A phenylalanine on a helix is the landmark of this site, an aromatic ring among histidines, arginines and acidic residues. The target is an ANTAR domain-containing protein from Mycobacteriaceae, possibly just one domain of it, and the binder is an antibody Fv.

The target sequence is: MTALEDHGVRQYAEGVLVGLKRCTLDAASDEIARSSQRHHLDSQRVAQALVRLAQDIDPEADSNATAVARFEWGALLAGRH

The starting design is: VH: EVQLQESGPSLVKPSQTLSLTCSVTGDSVASKFISWIRKFPGNKLEYMGYINEDGDTNYHPSLKSRISITRDTSKNQHYLQLSSVTTEDTATYYCANTPYLYWGEGTLVTVSA VL: DIVLTQSPATLSVTPGDSVSLSCRASQSIDDDLHWYQQKSHESPRLLIKYASESLSGIPSRFSGSGSGTDFTLSINSVETEDFGMYFCQQVDSEPYTFGGGTKLEIK

This is the structural model for those sequences.
């Protein structure tokens, strides 16, 4: 990802949650922020892990953020389609 | 698969420092976020604190003056130190990978003269 | 500190019974409550996260409900493997705290 796409990954993660949960953008943003706070991880990294999991891309280098995203949203993602 | 194993002395004298090691196998990146929890006689659980992926720590306020959680990423090990122990620190001590999916087997530490 | 009060302290049942375990918080914690099972000689296992959310690998007979201050873990048709201790944990505010536990034992 480029530096510009890194700045946009939070918005992509919000879009993933809106699409899956049919919630507002504010609710999606709050959920990502709560997950970041609960797990003491940078919200950019949490958002990136969610976007990668939504694409079925398994990140090799950030297993802790992936573990957090699987914990938070794994069941939601498995229920799509 | 991730496995956690606590190790250290099973008997510690009052006023000494309790020192435990959590050894992690199976996933070296996941070993960077470890919480410590203890279970007292009578089945009461207490969340003691954590060290996160960035090395930041957070401690239960009642323990903050006596506790230190550290790690050595080259050995895949995390360490708990609890100073000035009393018999009230007798408990089974667990390390757990956050978000709490993998727990160690626990190690009983008895504080007794 | 947020106090979690679990009741009953002990629940004696026959396999096949359906049971409910209570956890009450001293203040609102929204849905920030986890349920754990700990069988004899085993480490705790996470059963339910965020009051009601299921986890992969946990039997569907376990379910959670509640929000705010009153929470319930339900076990539909208890099996012999389910006997042991059950703990709630709040993750709303540090320091995170656990309830005193409910022992589920065979009648």
């Amino acid at each position: 990802m480029t530096a510009l796409e890194d700045h946009g990954v939070r918005q992509y993660a919000e879009g993933v949650l809106v699409g899956l949960k049919r919630c507002t953008l504010d609710a999606a943003s709050d959920e990502i922020a709560r997950s970041s706070q609960r797990h003491h991880l940078d919200s950019q990294r949490v958002a990136q892990a969610l976007v990668r999991l939504a694409q079925d891309i398994d990140p090799e280098a950030d297993s802790n953020a992936t573990a957090v995203a699987r914990f938070e949203w794994g069941a939601l993602l498995a229920g799509r389609h | 698969e991730v496995q956690l194993q606590e190790s250290g002395p099973s008997l510690v004298k009052p006023s000494q420092t309790l020192s435990l090691t959590c050894s992690v196998t199976g996933d070296s990146v996941a070993s960077k976020f470890i919480s410590w929890i203890r279970k007292f006689p009578g089945n009461k659980l207490e969340y003691m604190g954590y060290i996160n992926e960035d090395g930041d720590t957070n401690y239960h306020p009642s323990l903050k003056s006596r506790i230190s959680i550290t790690r050595d990423t080259s050995k895949n090990q995390h360490y708990l130190q609890l100073s000035s122990v009393t018999t009230e620190d007798t408990a089974t001590y667990y390390c757990a990978n956050t978000p709490y999916l993998y727990w160690g087997e626990g190690t009983l530490v008895t504080v007794s003269a | 500190d947020i106090v979690l009060t679990q009741s009953p302290a002990t629940l004696s049942v026959t396999p096949g019974d359906s049971v409910s375990l209570s956890c009450r918080a001293s203040q609102s914690i929204d849905d920030d409550l986890h349920w754990y099972q700990q069988k004899s000689h085993e480490s705790p296992r996470l059963l339910i996260k965020y009051a009601s959310e299921s986890l992969s690998g946990i039997p569907s007979r376990f379910s959670g409900s509640g929000s705010g201050t009153d929470f319930t873990l339900s076990i539909n048709s208890v099996e012999t493997e389910d006997f042991g201790m059950y703990f709630c944990q709040q993750v709303d505010s540090e320091p995170y705290t656990f309830g005193g536990g409910t022992k589920l034992e065979i009648k």

Every structure and binding outcome here comes from prediction, with nothing measured. Numbering runs sequentially along each chain. Each candidate is built on the template, meaning the best design so far, and compared with it.

Q: Heavy-chain P99, in CDR-H3, rests against target H39 and F71. Is the P99L candidate predicted to outperform the starting template?

A: Yes, it is predicted to bind better, and it becomes the template. Leucine keeps both contacts and adds target V68, while light-chain D30 and V91 pick up target R34 and R38, respectively. The longer side chain probably fills this largely nonpolar patch more fully.

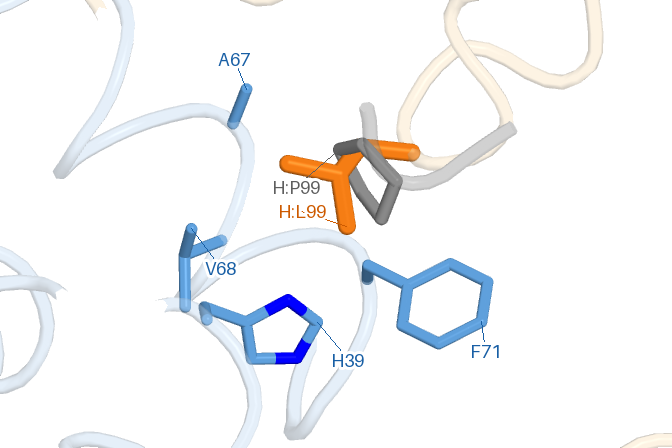
Heavy-chain P99L is shown with the old side chain in gray, the new one in orange, and target H39, A67, V68 and F71 in blue. Here and below, any dashes link polar atoms that lie close in one sampled model; the text follows the consensus of the predictions, so the two can differ.

Q: Heavy-chain A30, in CDR-H1, has no lasting contact with the target. What is the predicted outcome of A30S?

A: No meaningful shift, so the template stays. Serine also fails to engage the target, and its hydroxyl apparently finds no partner there.

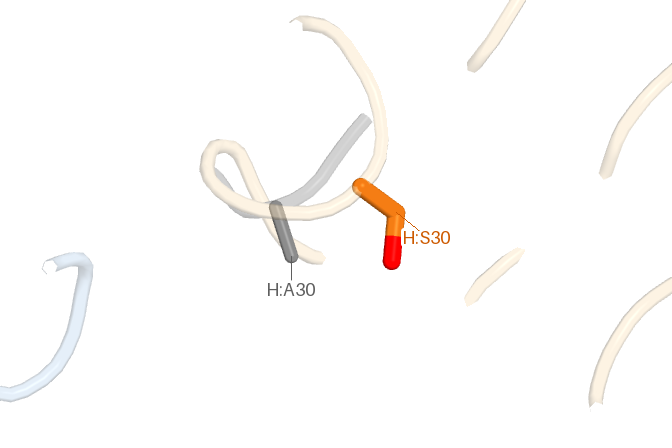
Heavy-chain A30S is shown with the old binder overlaid on the new pose and no target residue near enough to draw.

Q: Heavy-chain Y50, in CDR-H2, lies against target H40 and hydrogen-bonds to it. How does Y50N stack up against the template?

A: Roughly level in predicted binding, and the swap is not kept. The shorter asparagine loses touch with the target, but heavy-chain N52 now leans on target H40, which may compensate.

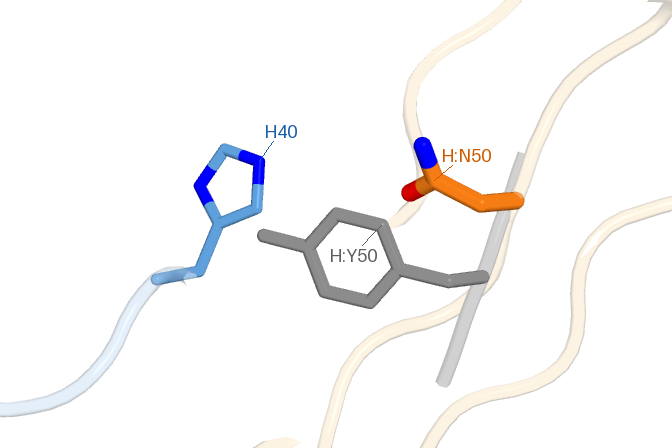
Heavy-chain Y50N is shown beside target H40.

Q: Heavy-chain L99 touches target H39, V68 and F71. Could you say whether L99F is a favourable change?

A: It is predicted to be neutral, so leucine stays. The ring keeps those contacts and reaches target A67. Other contacts lapse, including heavy-chain E53 packing against target N64 and the salt bridge from light-chain D30 to target R34, so gains and losses may cancel.

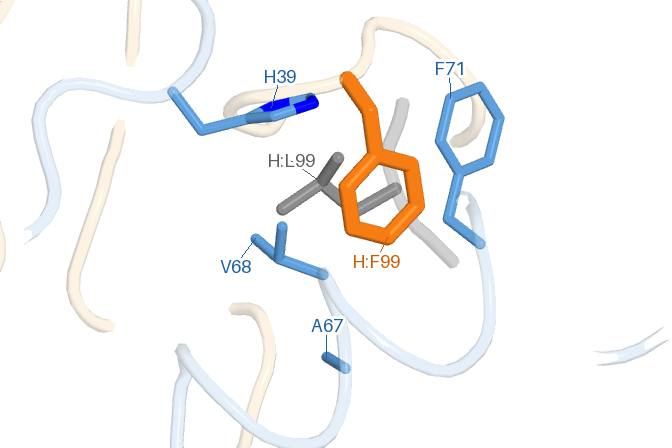
Heavy-chain L99F is shown with target H39, A67, V68 and F71.

Q: Heavy-chain D54, in CDR-H2, forms a salt bridge with target R45. Light-chain V91, in CDR-L3, meets target R38 through packing and a backbone hydrogen bond. Does combining D54N and V91I outperform the template?

A: No, predicted performance is on par, and neither swap is kept. The uncharged asparagine gives up the salt bridge, and isoleucine only grazes target R38. Nearby, light-chain D31 gains a salt bridge to target R38 as light-chain D30 loses its bridge to target R34. Such reshuffling may absorb the changes.

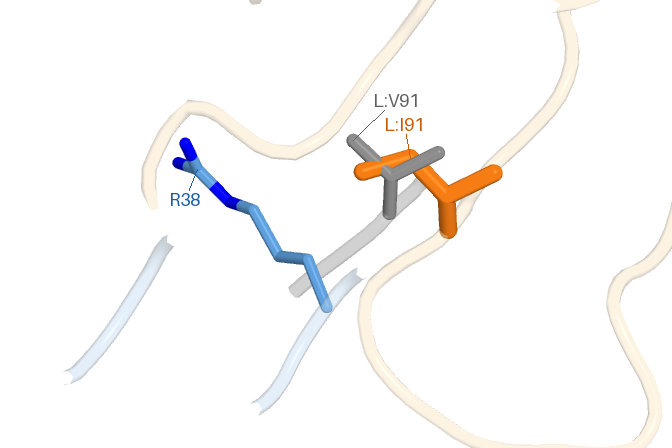
Light-chain V91I is shown beside target R38.

Q: Heavy-chain F33, in CDR-H1, rests on target H39. Heavy-chain E53, in CDR-H2, forms a salt bridge with target R45 and both touches and hydrogen-bonds to target N64. What is the outcome of F33P with E53D?

A: A predicted improvement, and both swaps enter the template. Proline sits against target N64 instead of H39. Aspartate keeps the contacts glutamate makes, though it lies near the like charge of target D62. The two smaller residues may fit more comfortably around target N64, but neither can be credited separately.

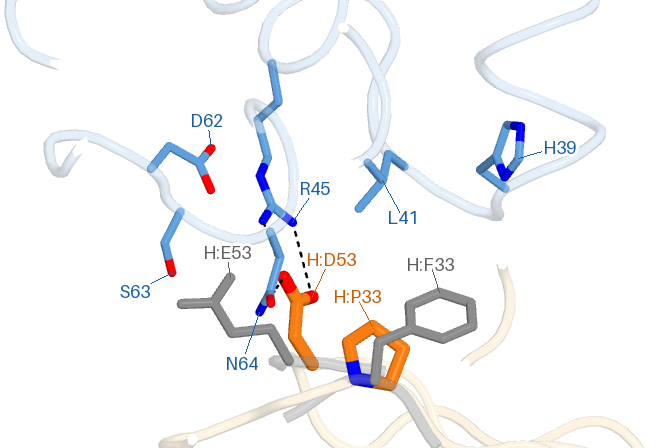
Heavy-chain F33P and E53D are shown with target H39, L41, R45, D62, S63 and N64.

Q: Heavy-chain A30 now brushes target N64. How does A30T stack up against the template?

A: Roughly level in the prediction, so alanine stays. Threonine only skims target S63 and N64, which suggests a peripheral position. New links from light-chain V91 and D92 to the target's arginines bring no evident benefit.

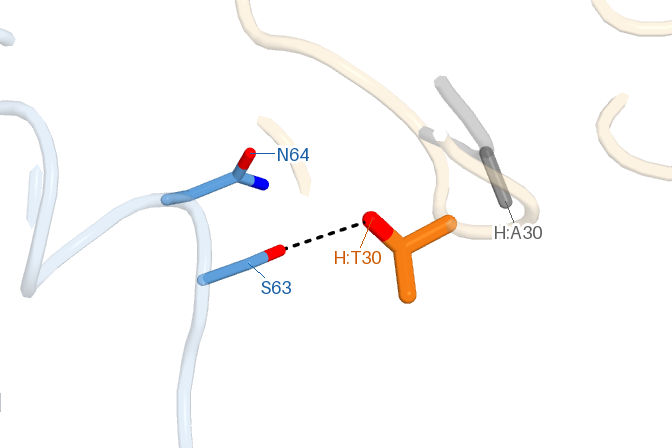
Heavy-chain A30T is shown near target S63 and N64.

Q: Light-chain D32, in CDR-L1, forms a salt bridge with target R38, which light-chain V91 lightly touches. Is D32R together with V91I a favourable change?

A: No, it is predicted to be strongly unfavourable, and the template stands. The new arginine puts positive charge beside target R34 and R38. Isoleucine packs against target R38 and light-chain D92 pairs with target R34, but neither rescues the candidate. Repulsion is the likely cause, since V91I also appears in an earlier neutral pair, although D32R is not tested alone.

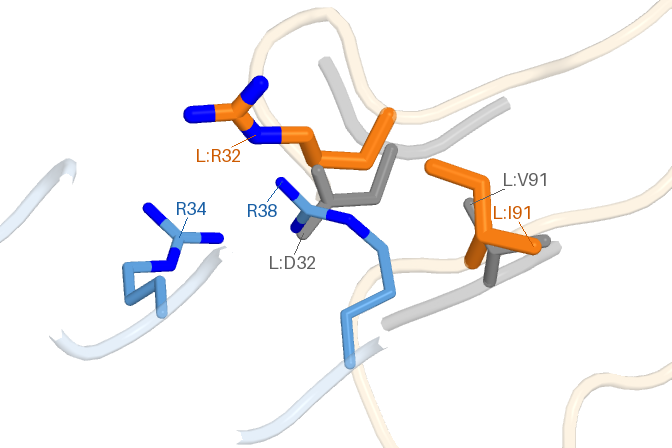
Light-chain D32R and V91I are shown with target R34 and R38.

Q: Heavy-chain L99 contacts target H39, A67, V68 and F71 in this template. Is it correct to expect L99V to outperform it?

A: No, it is predicted to underperform, and leucine remains. Valine no longer reaches target A67, and heavy-chain N52 loses its hydrogen bond to the target H40 backbone, while the light chain adds contacts with target R38. Valine is probably too short to fill the patch.

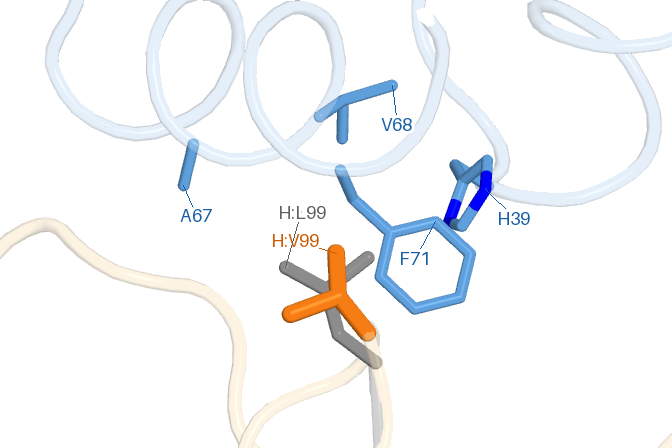
Heavy-chain L99V is shown with target H39, A67, V68 and F71.

Q: Light-chain Y50, in CDR-L2, lies against target R38, F71 and E72, with hydrogen bonds to target R38, H39 and E72. What is the outcome of Y50F?

A: No meaningful shift in predicted binding, so tyrosine stays. Removing the hydroxyl costs the hydrogen bonds but preserves the packing. The ring may do most of the work, though new contacts from light-chain V91 and Y96 to target R38 could also offset the loss.

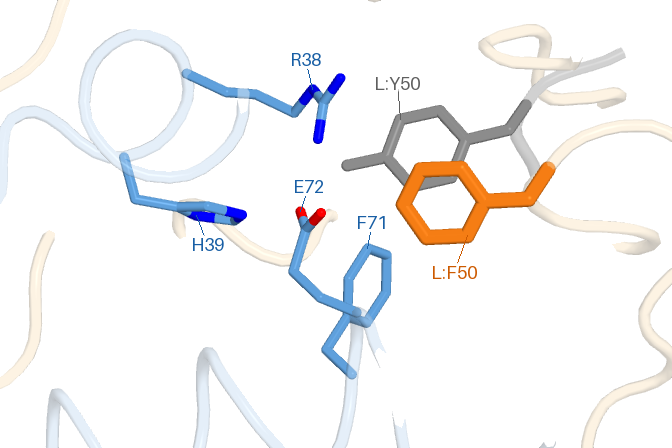
Light-chain Y50F is shown with target R38, H39, F71 and E72.

Q: Heavy-chain D53 pairs with target R45, touches and hydrogen-bonds to target N64, and sits near target D62. How does D53S stack up against the template?

A: Far behind it in predicted binding, and the swap is dropped. Serine makes only glancing contact with target L41, R45 and N64, and heavy-chain N52 loses its bond to the target H40 backbone. The acid's interactions appear to be worth much more than any relief from repulsion by target D62.

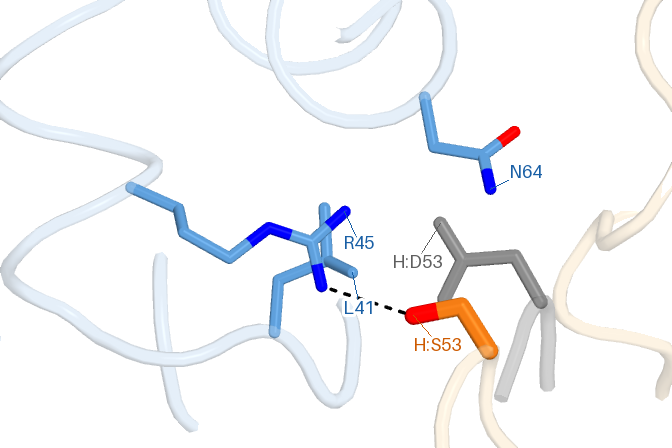
Heavy-chain D53S is shown with target L41, R45 and N64.

Q: Heavy-chain N52, in CDR-H2, hydrogen-bonds to the backbone of target H40. Could you say whether N52L is favourable?

A: Yes, it is predicted to be favourable, and it joins the template. Leucine trades the hydrogen bond for packing against target H40. A polar amide must shed water to bond at an interface, so a nonpolar side chain against the histidine may offer the greater net gain.

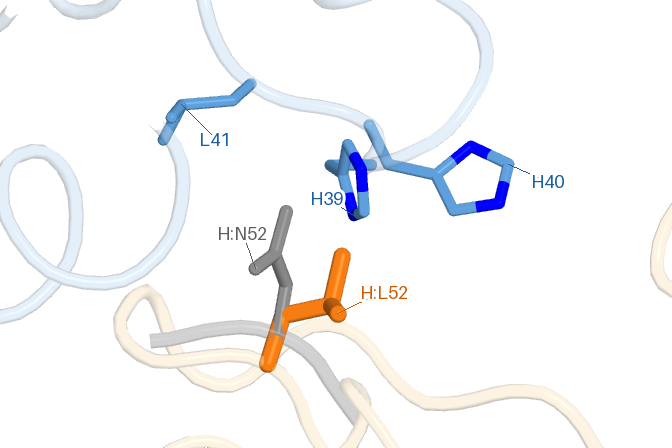
Heavy-chain N52L is shown with target H39, H40 and L41.

Q: In CDR-H1, heavy-chain V29 has no persistent target contact, while heavy-chain P33 rests on target N64. Does V29A with P33F outperform the template?

A: No, it is predicted to underperform by a wide margin, and both swaps are discarded. Alanine grazes target S63 and N64, and phenylalanine still meets target N64, so the contacts do not explain the drop. A change in loop shape is possible, and either swap could cause it.

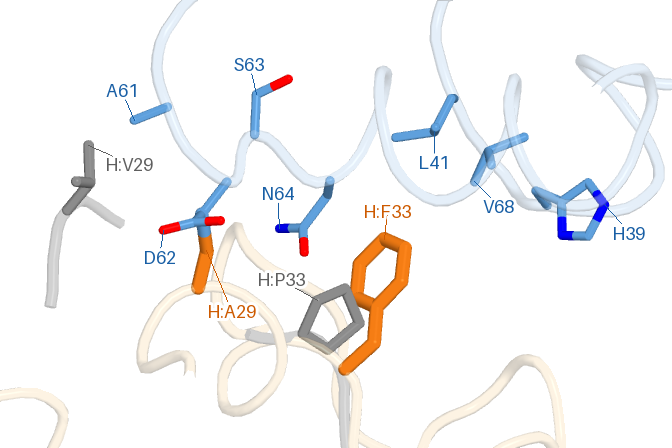
Heavy-chain V29A and P33F are shown with nearby target residues, including H39, S63, N64 and V68.

Q: Light-chain K49, a framework residue, lies along target F71 and hydrogen-bonds to its backbone. What is the outcome of K49P?

A: A large reduction in predicted binding, so lysine stays. The candidate cannot be placed reliably on the target, leaving its contacts unknown. Proline lacks lysine's reach and amino group, and it may also distort the strand leading into CDR-L2.

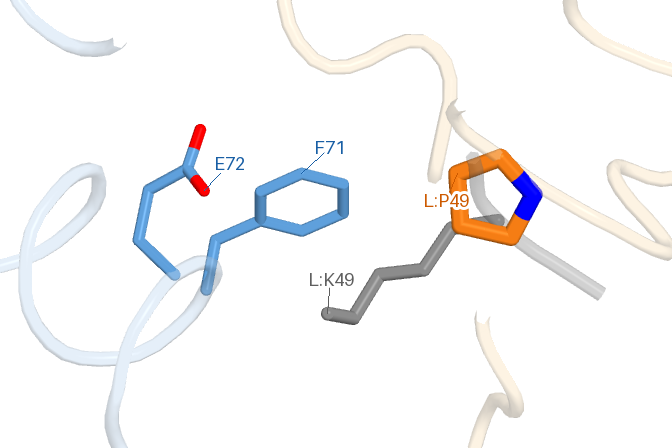
Light-chain K49P is shown with target F71 and E72.

Q: Heavy-chain V29 does not consistently touch the target in the template. How does V29F compare on binding?

A: It is predicted to be roughly level, and valine is retained. Even the large ring finds no stable contact, so extra bulk here seems to offer the interface nothing.

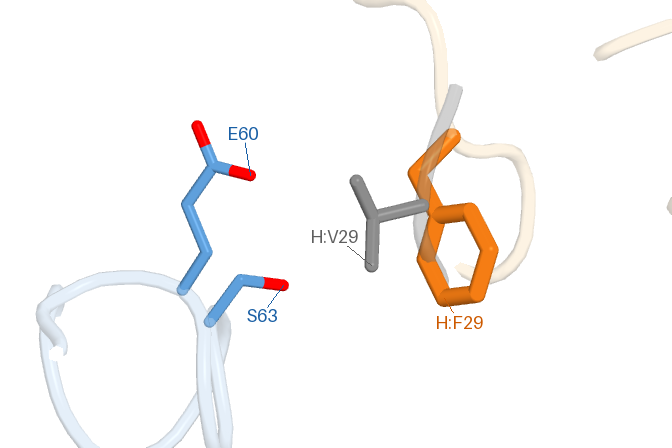
Heavy-chain V29F is shown with target E60 and S63.

Q: Heavy-chain D27, in CDR-H1, just brushes target E60. Would you call D27G a favourable change?

A: The prediction is neither favourable nor harmful, and the template is unchanged. Glycine loses that faint contact. The two acids probably interact too little for removal of one to matter.

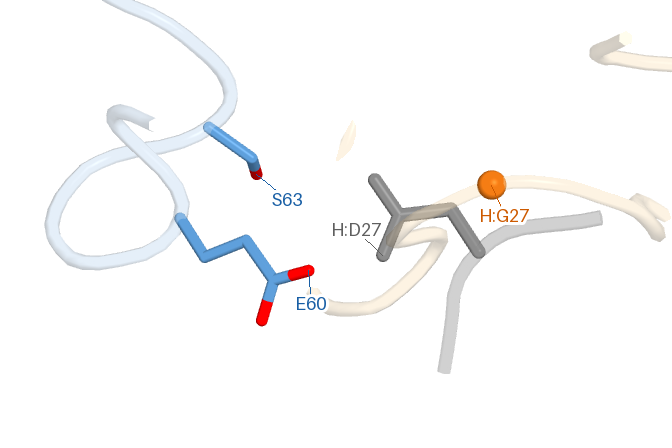
Heavy-chain D27G is shown with target E60 and S63.

Q: Heavy-chain L99 now sits against target A67, V68 and F71. Is it correct to say that L99W outperforms the template?

A: No, its predicted binding is much poorer, and leucine stays. Tryptophan keeps those contacts and adds packing and a hydrogen bond with target H39, so the contacts alone do not account for the result. Since phenylalanine is tolerated on an earlier template, the larger double ring may exceed the room available.

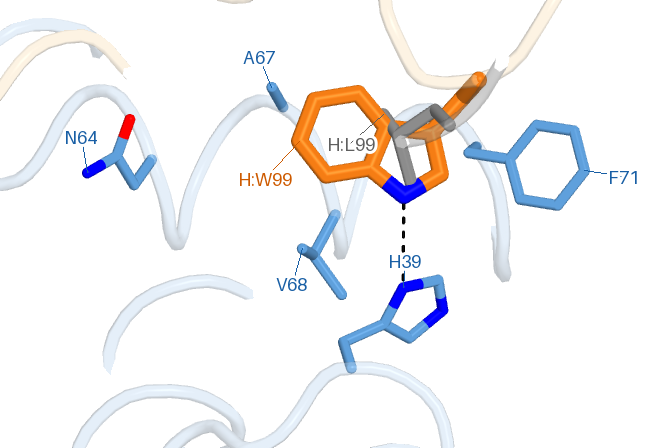
Heavy-chain L99W is shown with target H39, N64, A67, V68 and F71.

Q: Heavy-chain D53 engages target R45 and N64, and light-chain D32 forms salt bridges with target R34 and R38. What is the outcome of D53S with D32E?

A: A large predicted reduction, and neither swap is kept. Glutamate preserves both salt bridges and packs against those arginines. Serine hydrogen-bonds to target N64 but loses target R45, and heavy-chain L99 slips off target A67. D53S is the likelier cause, given its large effect alone on an earlier template, while the effect of D32E remains unresolved.

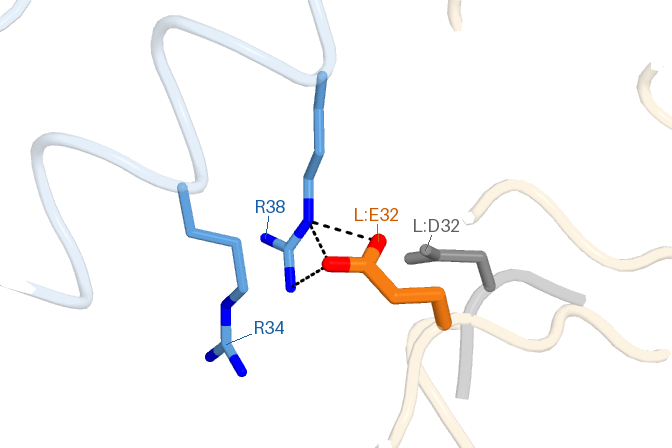
Light-chain D32E is shown with target R34 and R38.

The best design overall carries heavy-chain F33P, N52L, E53D and P99L, with the light chain unchanged. It is predicted to bind far better than the starting design, and its interface is modelled with confidence.

Its sequence is: VH: EVQLQESGPSLVKPSQTLSLTCSVTGDSVASKPISWIRKFPGNKLEYMGYILDDGDTNYHPSLKSRISITRDTSKNQHYLQLSSVTTEDTATYYCANTLYLYWGEGTLVTVSA VL: DIVLTQSPATLSVTPGDSVSLSCRASQSIDDDLHWYQQKSHESPRLLIKYASESLSGIPSRFSGSGSGTDFTLSINSVETEDFGMYFCQQVDSEPYTFGGGTKLEIK

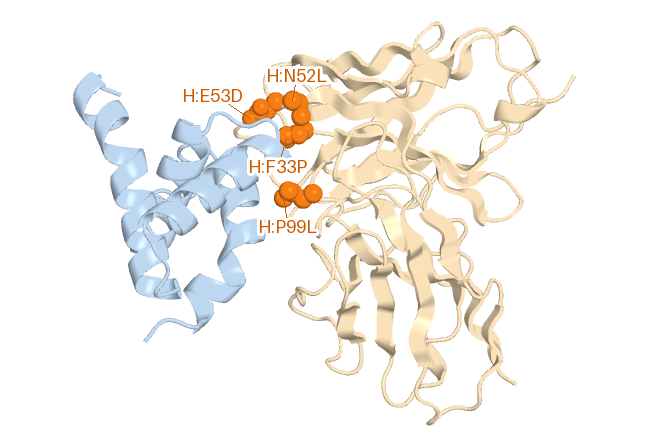
The whole final complex is shown with the target in pale blue, the binder in pale orange, and the side chains that differ from the start as orange spheres.

Against this target, the predictions favour a well-fitted nonpolar centre flanked by acids. At the patch formed by target A67, V68 and F71, heavy-chain position 99 does well with leucine and about equally with phenylalanine. Proline and valine fare worse, and tryptophan far worse. Heavy-chain L101 and light-chain L46, K49 and Y50 complete the packing around target F71, with either tyrosine or phenylalanine serving at light-chain position 50.

The target's arginines appear to call for negative partners, chiefly heavy-chain D53 opposite target R45 and an acid at light-chain position 32 opposite target R34 and R38. The predictions also favour leucine at heavy-chain position 52 against target H40, and heavy-chain P33 beside target N64, though support for that proline comes only from paired swaps.

Single swaps at heavy-chain positions 27, 29, 30 and 50 make little predicted difference. The changes to avoid are stripping the acid from heavy-chain position 53, underfilling or overfilling heavy-chain position 99, combining heavy-chain V29A with P33F, placing proline at light-chain position 49 and, most likely, putting positive charge at light-chain position 32.